# Reviewing a minibinder interface on a stress-response A/B barrel protein

The helical site on this target mixes nonpolar side chains with acidic, basic and polar ones. A binder has to cover the nonpolar surface without stripping water from charged groups that get nothing in return. The target is a stress-response A/B barrel domain-containing protein from Ignatzschineriaceae, and the binder is an 89-residue minibinder.

Target sequence: MVKHIVLVRFKKETSQAAIRAIFEKIRALESVLPTMQSFDYGLYNGAEARYKGFDYAFYMTFNNAQERDEYLVHPEHVKVGTELRSMLDPEGSESFFAFDYDTDLL

Starting design: DRAFTAFAIRFMQTAFLLLDKKAGSPRLKRKYERMYAEILQIYREIMRRGRAGEDVDALAREFVRRAEEVFRKSGELHLFYELKRLLGI

Predicted starting complex, target first:
């Protein structure tokens, strides 16, 4: 099973409503990408200040790397991803960070 | 091959963003969506053959050549050269 984890830092003035709206647009991709599973998102809520300035995360799962790769090139995903990236802090070179792992690999 | 897969995905994402940026009319938007759909079908075939063990260096060259032909036959070869510049190839 492949886990796709994304950390983001939004522009300072971005409203909570706009943040919810973009994450719900990502969730809505499930309607055209049924291989996209277990989508969730949230605000950083760690007890330690080790979040490197990322304030939100989302994740989803795929059965395998092929399903994840198809998600990455799907036109609806690329559209939503472009919108998301336009909302991120432009002063930070690391306002978008993606980390993927496969639970079947050691 | 991770390097091959990463290249192909970056190619597709860069191509989409370029075409989306250049789609200055509803007619061009429809045209570029059709072009992207064609390139995506090529991508899917190429990735399948890579998973089946075909030589990934040869597959990468074939992918780029077939993608170029989509741009050429659509009268958009100038956008293919821009895509190559953005990808550093």
């Amino acid at each position: 099973m492949v886990k796709h984890i994304v950390l983001v830092r939004f522009k300072k003035e971005t409203s909570q409503a706009a943040i919810r709206a973009i994450f719900e647009k990502i969730r809505a991709l499930e309607s055209v990408l049924p291989t996209m599973q277990s989508f969730d998102y949230g605000l950083y809520n760690g007890a330690e200040a080790r979040y490197k300035g990322f304030d939100y995360a989302f994740y989803m799962t795929f059965n395998n790397a092929q399903e994840r790769d198809e998600y990455l090139v799907h036109p609806e995903h690329v559209k939503v991803g472009t919108e998301l990236r336009s909302m991120l802090d432009p002063e930070g070179s690391e306002s978008f960070f993606a980390f993927d792992y496969d639970t079947d690999l050691l | 091959d991770r390097a091959f897969t990463a290249f192909a995905i970056r190619f597709m994402q860069t191509a989409f963003l370029l075409l989306d940026k250049k789609a200055g009319s509803p007619r061009l938007k429809r045209k570029y969506e059709r072009m992207y759909a064609e390139i995506l079908q090529i991508y899917r075939e190429i990735m399948r053959r890579g998973r089946a063990g075909e030589d990934v260096d040869a597959l990468a060259r074939e992918f780029v050549r077939r993608a170029e032909e989509v741009f050429r036959k659509s009268g958009e070869l100038h956008l293919f050269y821009e895509l190559k510049r953005l990808l550093g190839i």

Every structure and outcome here is a model's prediction, not an experimental result.

Binder helices 1 and 2 face the target between its residues Q66 and T82. All mutations are in the binder. Each mutant is made from and compared with the baseline, the best design so far, beginning with the starting design.

## Helix 1 against the target's nonpolar surface

M12->V shortens a helix 1 methionine that rests on target V73. With this mutation, the binder is predicted to end up binding worse. Valine still touches V73, so the contact alone does not explain the loss. Its branch next to the backbone may suit both the helix and the packing less well than a flexible, unbranched chain.

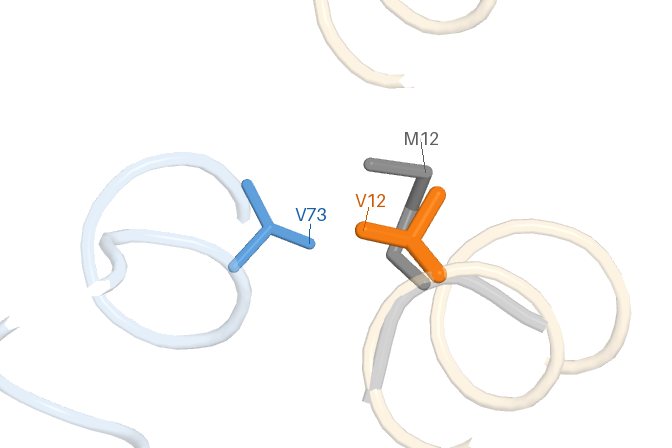
M12->V beside target V73, with the old side chain in gray, the new one in orange and target residues in blue. Only one of the repeated predictions is pictured each time, with dashes for its possible hydrogen bonds; only those that persist from model to model count as bonds in the text.

F16->E puts an acid in place of the helix 1 ring that covers target P75, V78 and K79. Carrying it, the binder forms a predicted interaction far weaker than the baseline's. The mutant cannot be placed reliably on the target, so its contacts are unknown. Any attraction to K79 probably fails to repay the loss of a broad nonpolar face over proline and valine.

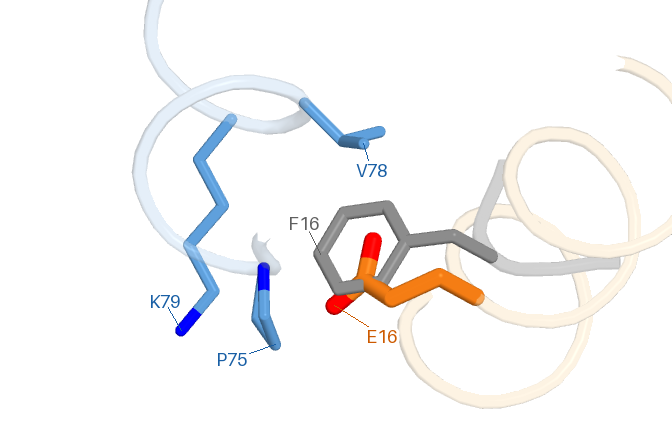
F16->E with target P75, V78 and K79.

F16->Y adds a hydroxyl to that same ring over target P75, V78 and K79. In the model, this mutant looks like neither a better nor a worse binder than the baseline, so F16 stays. Tyrosine keeps the ring's contacts, and binder R44 gains packing against target E70. The ring appears to do the work, with the hydroxyl merely tolerated.

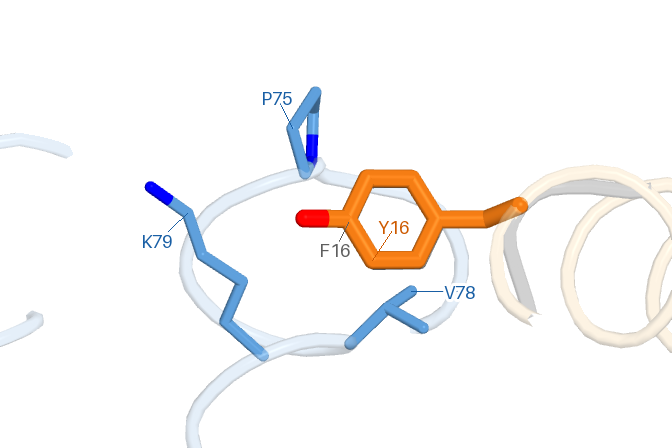
F16->Y with target P75, V78 and K79.

## Both helices around target V73

Y43->T replaces a helix 2 tyrosine that lies against target V73. This mutant is expected to bind less tightly than the baseline. Threonine makes no lasting contact with the target, probably because it is too short to span the gap that the ring fills.

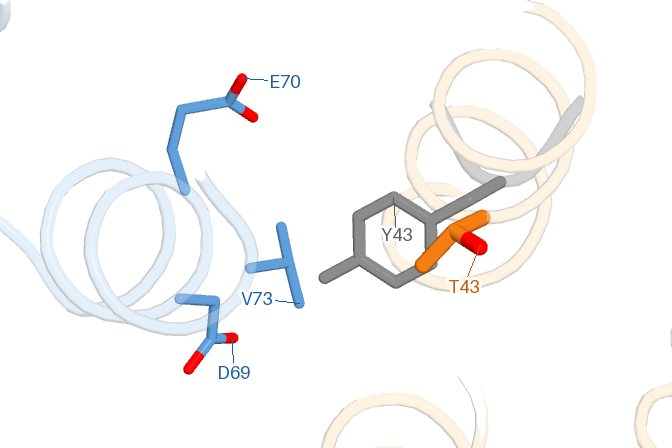
Y43->T with target D69, E70 and V73.

M12->F exchanges the methionine on target V73 for a rigid ring. Against the target, the mutant is predicted to perform worse than the baseline. F12 still meets V73, but binder I9 loses target D69 and V73, and binder Q13 loses its hydrogen bond to the backbone of target L72. The ring may push this stretch of helix out of place. Together with the valine mutant, this suggests that position 12 needs methionine's adaptable shape.

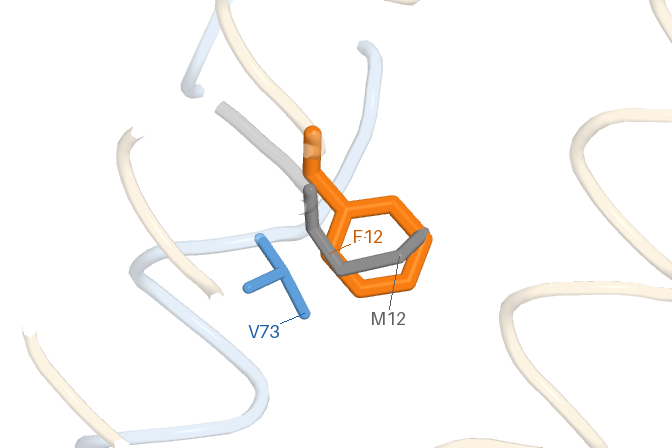
M12->F beside target V73.

R44->Y removes the helix 2 arginine that forms a salt bridge with target E70. Here the binder's computed binding ends up worse. Tyrosine leans on E70, and binder R51 gains a hydrogen bond to target Q66, but these apparently do not make up for the lost pairing of opposite charges.

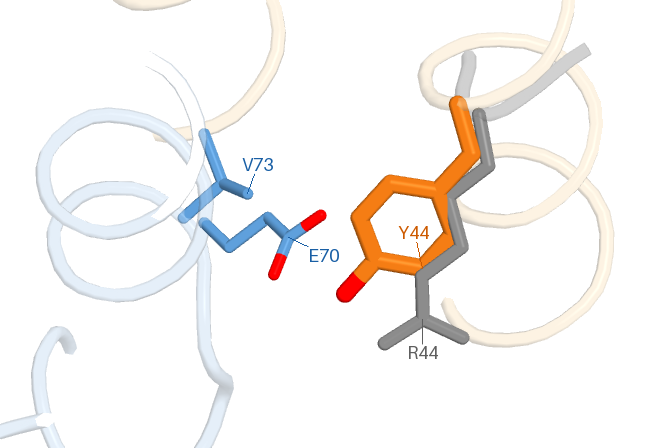
R44->Y with target E70 and V73.

I9->F enlarges a helix 1 isoleucine nestled against target D69, L72 and V73. With phenylalanine here, the modelled interaction is weaker than that of the baseline. No trustworthy arrangement of the complex emerges, so crowding by the larger side chain is only a plausible guess.

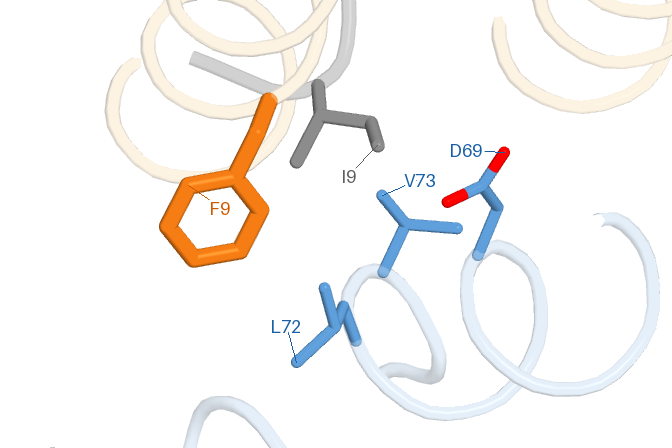
I9->F with target D69, L72 and V73.

## The scaffold behind the contact face

A67->V adds bulk to an alanine in binder helix 3 that has no sustained contact with the target. The mutant looks like a better binder than the baseline in the prediction, and it becomes the new baseline. Valine does not engage the target either. Elsewhere, binder R44 gains packing on target E70, while binder L40 loses target V73. These shifts do not clearly explain the gain. Valine may fill space within the binder and adjust how the contact helices sit.

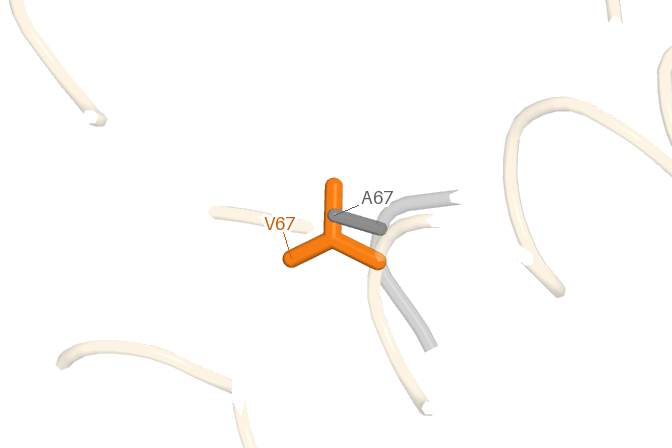
A67->V, with no target residue near enough to be drawn.

G24->S gives a side chain to a loop glycine that also makes no steady contact with the target. The mutant is expected to bind about as tightly as the baseline and is not carried forward. Serine stays off the target too. Binder K29 comes near the similarly charged target K79, with no evident net cost.

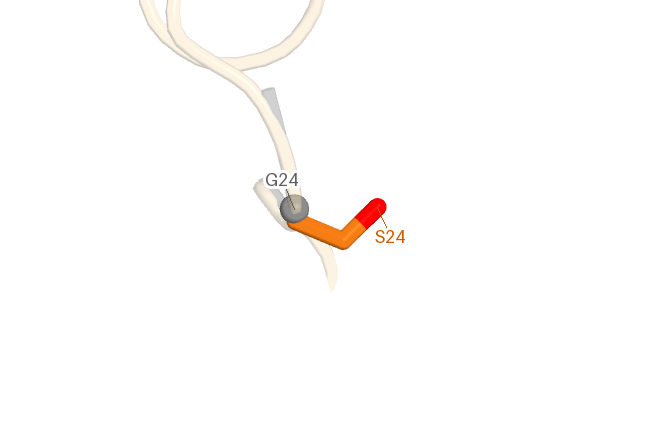
G24->S, with no target residue near enough to be drawn.

## Helix 2 beside target D69 and V73

Y43->F takes the hydroxyl off the tyrosine that contacts target V73. Against the target, this mutant is computed to perform better, and the baseline now carries both A67->V and Y43->F. The ring touches target D69 as well as V73, although binder I9 gives up V73 and binder L17 gives up target T82. Without a polar tip to keep hydrated or hydrogen-bonded, the ring may settle more closely against the target helix.

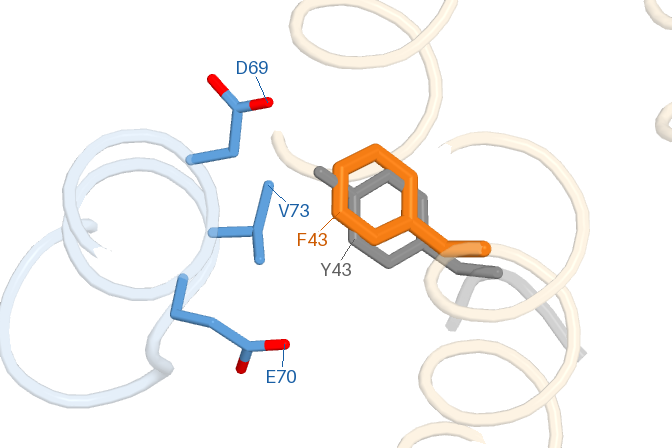
Y43->F with target D69, E70 and V73.

F43->V trades that ring on target D69 and V73 for a small, branched nonpolar side chain. As for this change, predicted binding ends up far worse. Valine has no stable hold on the target. Binder L17 regains target T82 and binder L40 regains V73, while binder K29 approaches the positive charge of target K79. As with threonine, insufficient reach is the likely cause, and the recovered contacts do not compensate.

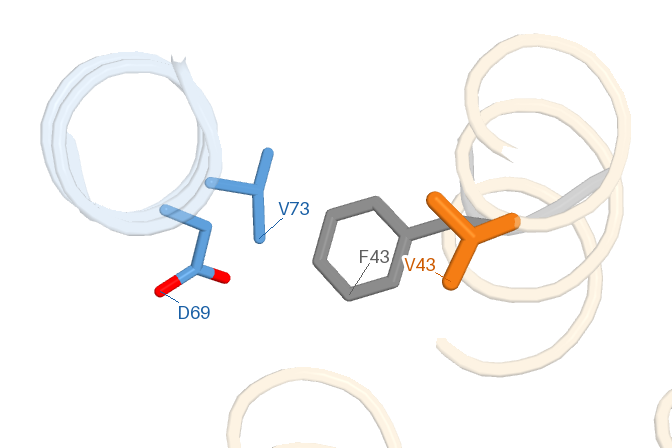
F43->V with target D69 and V73.

## The contact face from target D69 to T82

Q13->Y replaces the helix 1 glutamine that hydrogen-bonds to the backbone of target L72. Carrying tyrosine, the binder is predicted to interact more weakly than the baseline does. The new side chain lies on target V78 and bonds to the backbone of target T82 instead. Binder L17 also picks up T82, and binder L40 picks up target V73. The bond to L72 may anchor helix 1 in a way that these new contacts cannot.

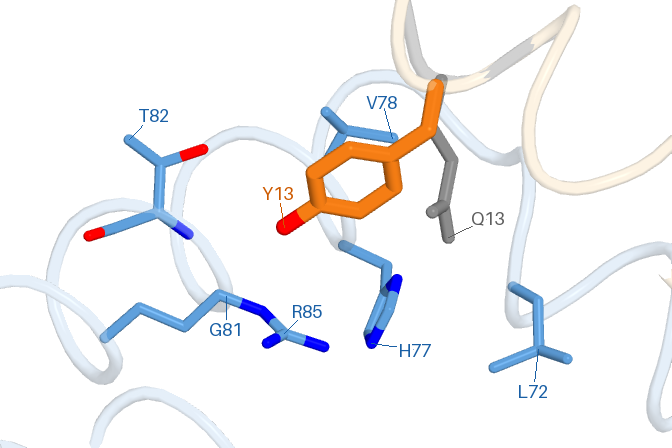
Q13->Y with target L72, H77, V78, G81, T82 and R85.

I9->L moves the branch point of the side chain that, in this baseline, touches target D69 and L72. As modelled, the mutant looks like a worse binder than the baseline. Leucine meets the same residues, so the contacts offer no explanation. Because the side chains are equal in size, the difference probably lies in the details of shape.

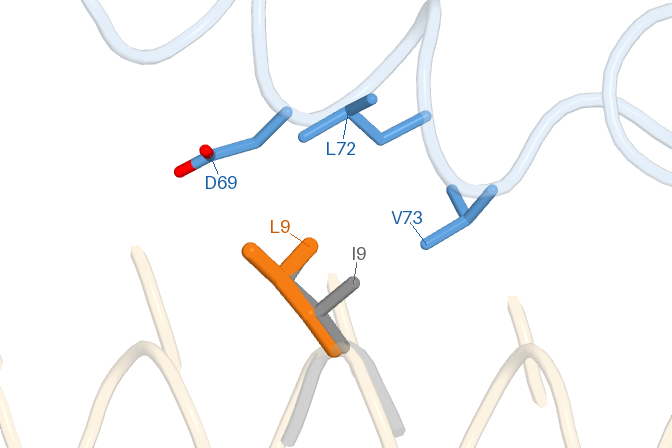
I9->L with target D69, L72 and V73.

F43->I substitutes a branched aliphatic side chain for the ring lying across target D69 and V73. This mutant is expected to bind far less tightly than the baseline. Isoleucine fails to stay in touch with the target. Binder M47 now meets D69, binder L40 meets V73, and binder K29 again sits near target K79. Taken with threonine and valine, this suggests that the position needs a ring's reach and flat face, and that nonpolar character alone is not enough. All three also branch next to the backbone, which may disfavor the helix.

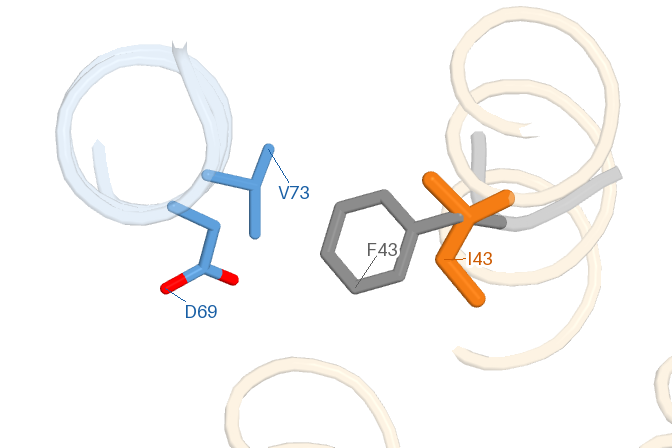
F43->I with target D69 and V73.

F16->H puts a smaller, more polar ring where phenylalanine covers target P75, V78 and K79. Its predicted performance against the target is far worse than the baseline's. Histidine touches the same residues, but binder F43 loses target D69, while binder L17 and L40 gain target T82 and V73, respectively. Since tyrosine is tolerated and glutamate is not, this patch probably wants a broad carbon ring, and histidine's nitrogens may be costly to bury.

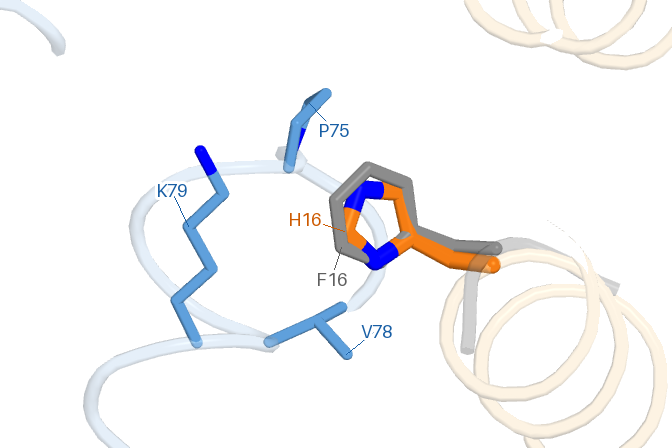
F16->H with target P75, V78 and K79.

I9->F returns, now on the baseline containing binder V67 and F43, where the isoleucine contacts target D69 and L72. The resulting binder forms a computed interaction far weaker than the baseline's. The ring reaches target D69, L72 and V73, and binder L40 regains V73, but binder Q13 loses its bond to the L72 backbone. That bond also disappears with M12->F, which suggests that extra bulk in this part of helix 1 displaces the glutamine.

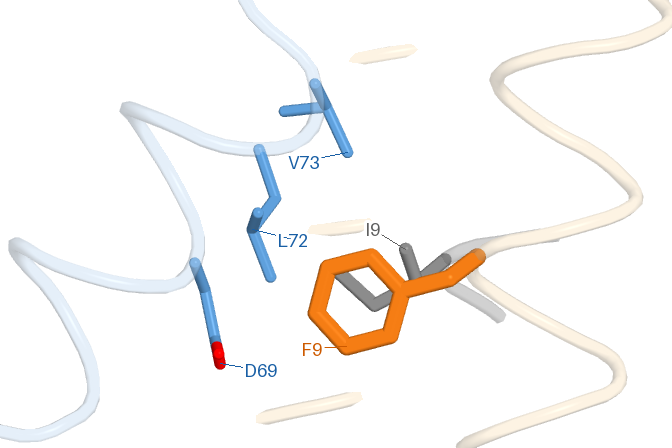
I9->F beside target D69, L72 and V73.

## The interface as a whole

The best design overall carries Y43->F and A67->V. It is predicted to bind far better than the starting design, and its interface is modelled with confidence.

Final design: DRAFTAFAIRFMQTAFLLLDKKAGSPRLKRKYERMYAEILQIFREIMRRGRAGEDVDALAREFVRRVEEVFRKSGELHLFYELKRLLGI

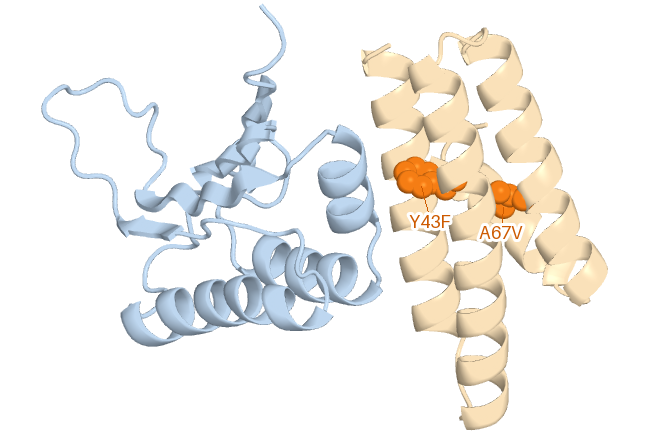
The whole final complex, with the target in pale blue, the binder in pale orange and the side chains that differ from the start as orange spheres.

The predictions favor nonpolar aromatic rings at binder positions 16 and 43. Position 16 covers target P75, V78 and K79 and accepts phenylalanine or tyrosine. Position 43 lies on target D69 and V73 and does best with phenylalanine among the residues tried. Nearby, the preferred shapes are isoleucine at binder position 9, against target D69 and L72, and methionine at position 12, against target V73. Away from the interface, valine is preferred to alanine at binder position 67.

The favored polar partners are binder Q13 for the backbone of target L72 and binder R44 for the charge of target E70. In the final model, binder Y36 also bonds to the backbone of target V73 and touches target P75, binder R51 bonds to target Q66, and binder L17 rests on target V78, though no mutant tests these positions.

The predictions argue against an acid or a small polar ring at binder position 16, short branched side chains at 43, phenylalanine at 9 or 12, and trading the polar contacts of 13 or 44 for tyrosine. Several mutants add contacts and still lose predicted affinity, so the modelled target appears to reward a close fit more than extra contact.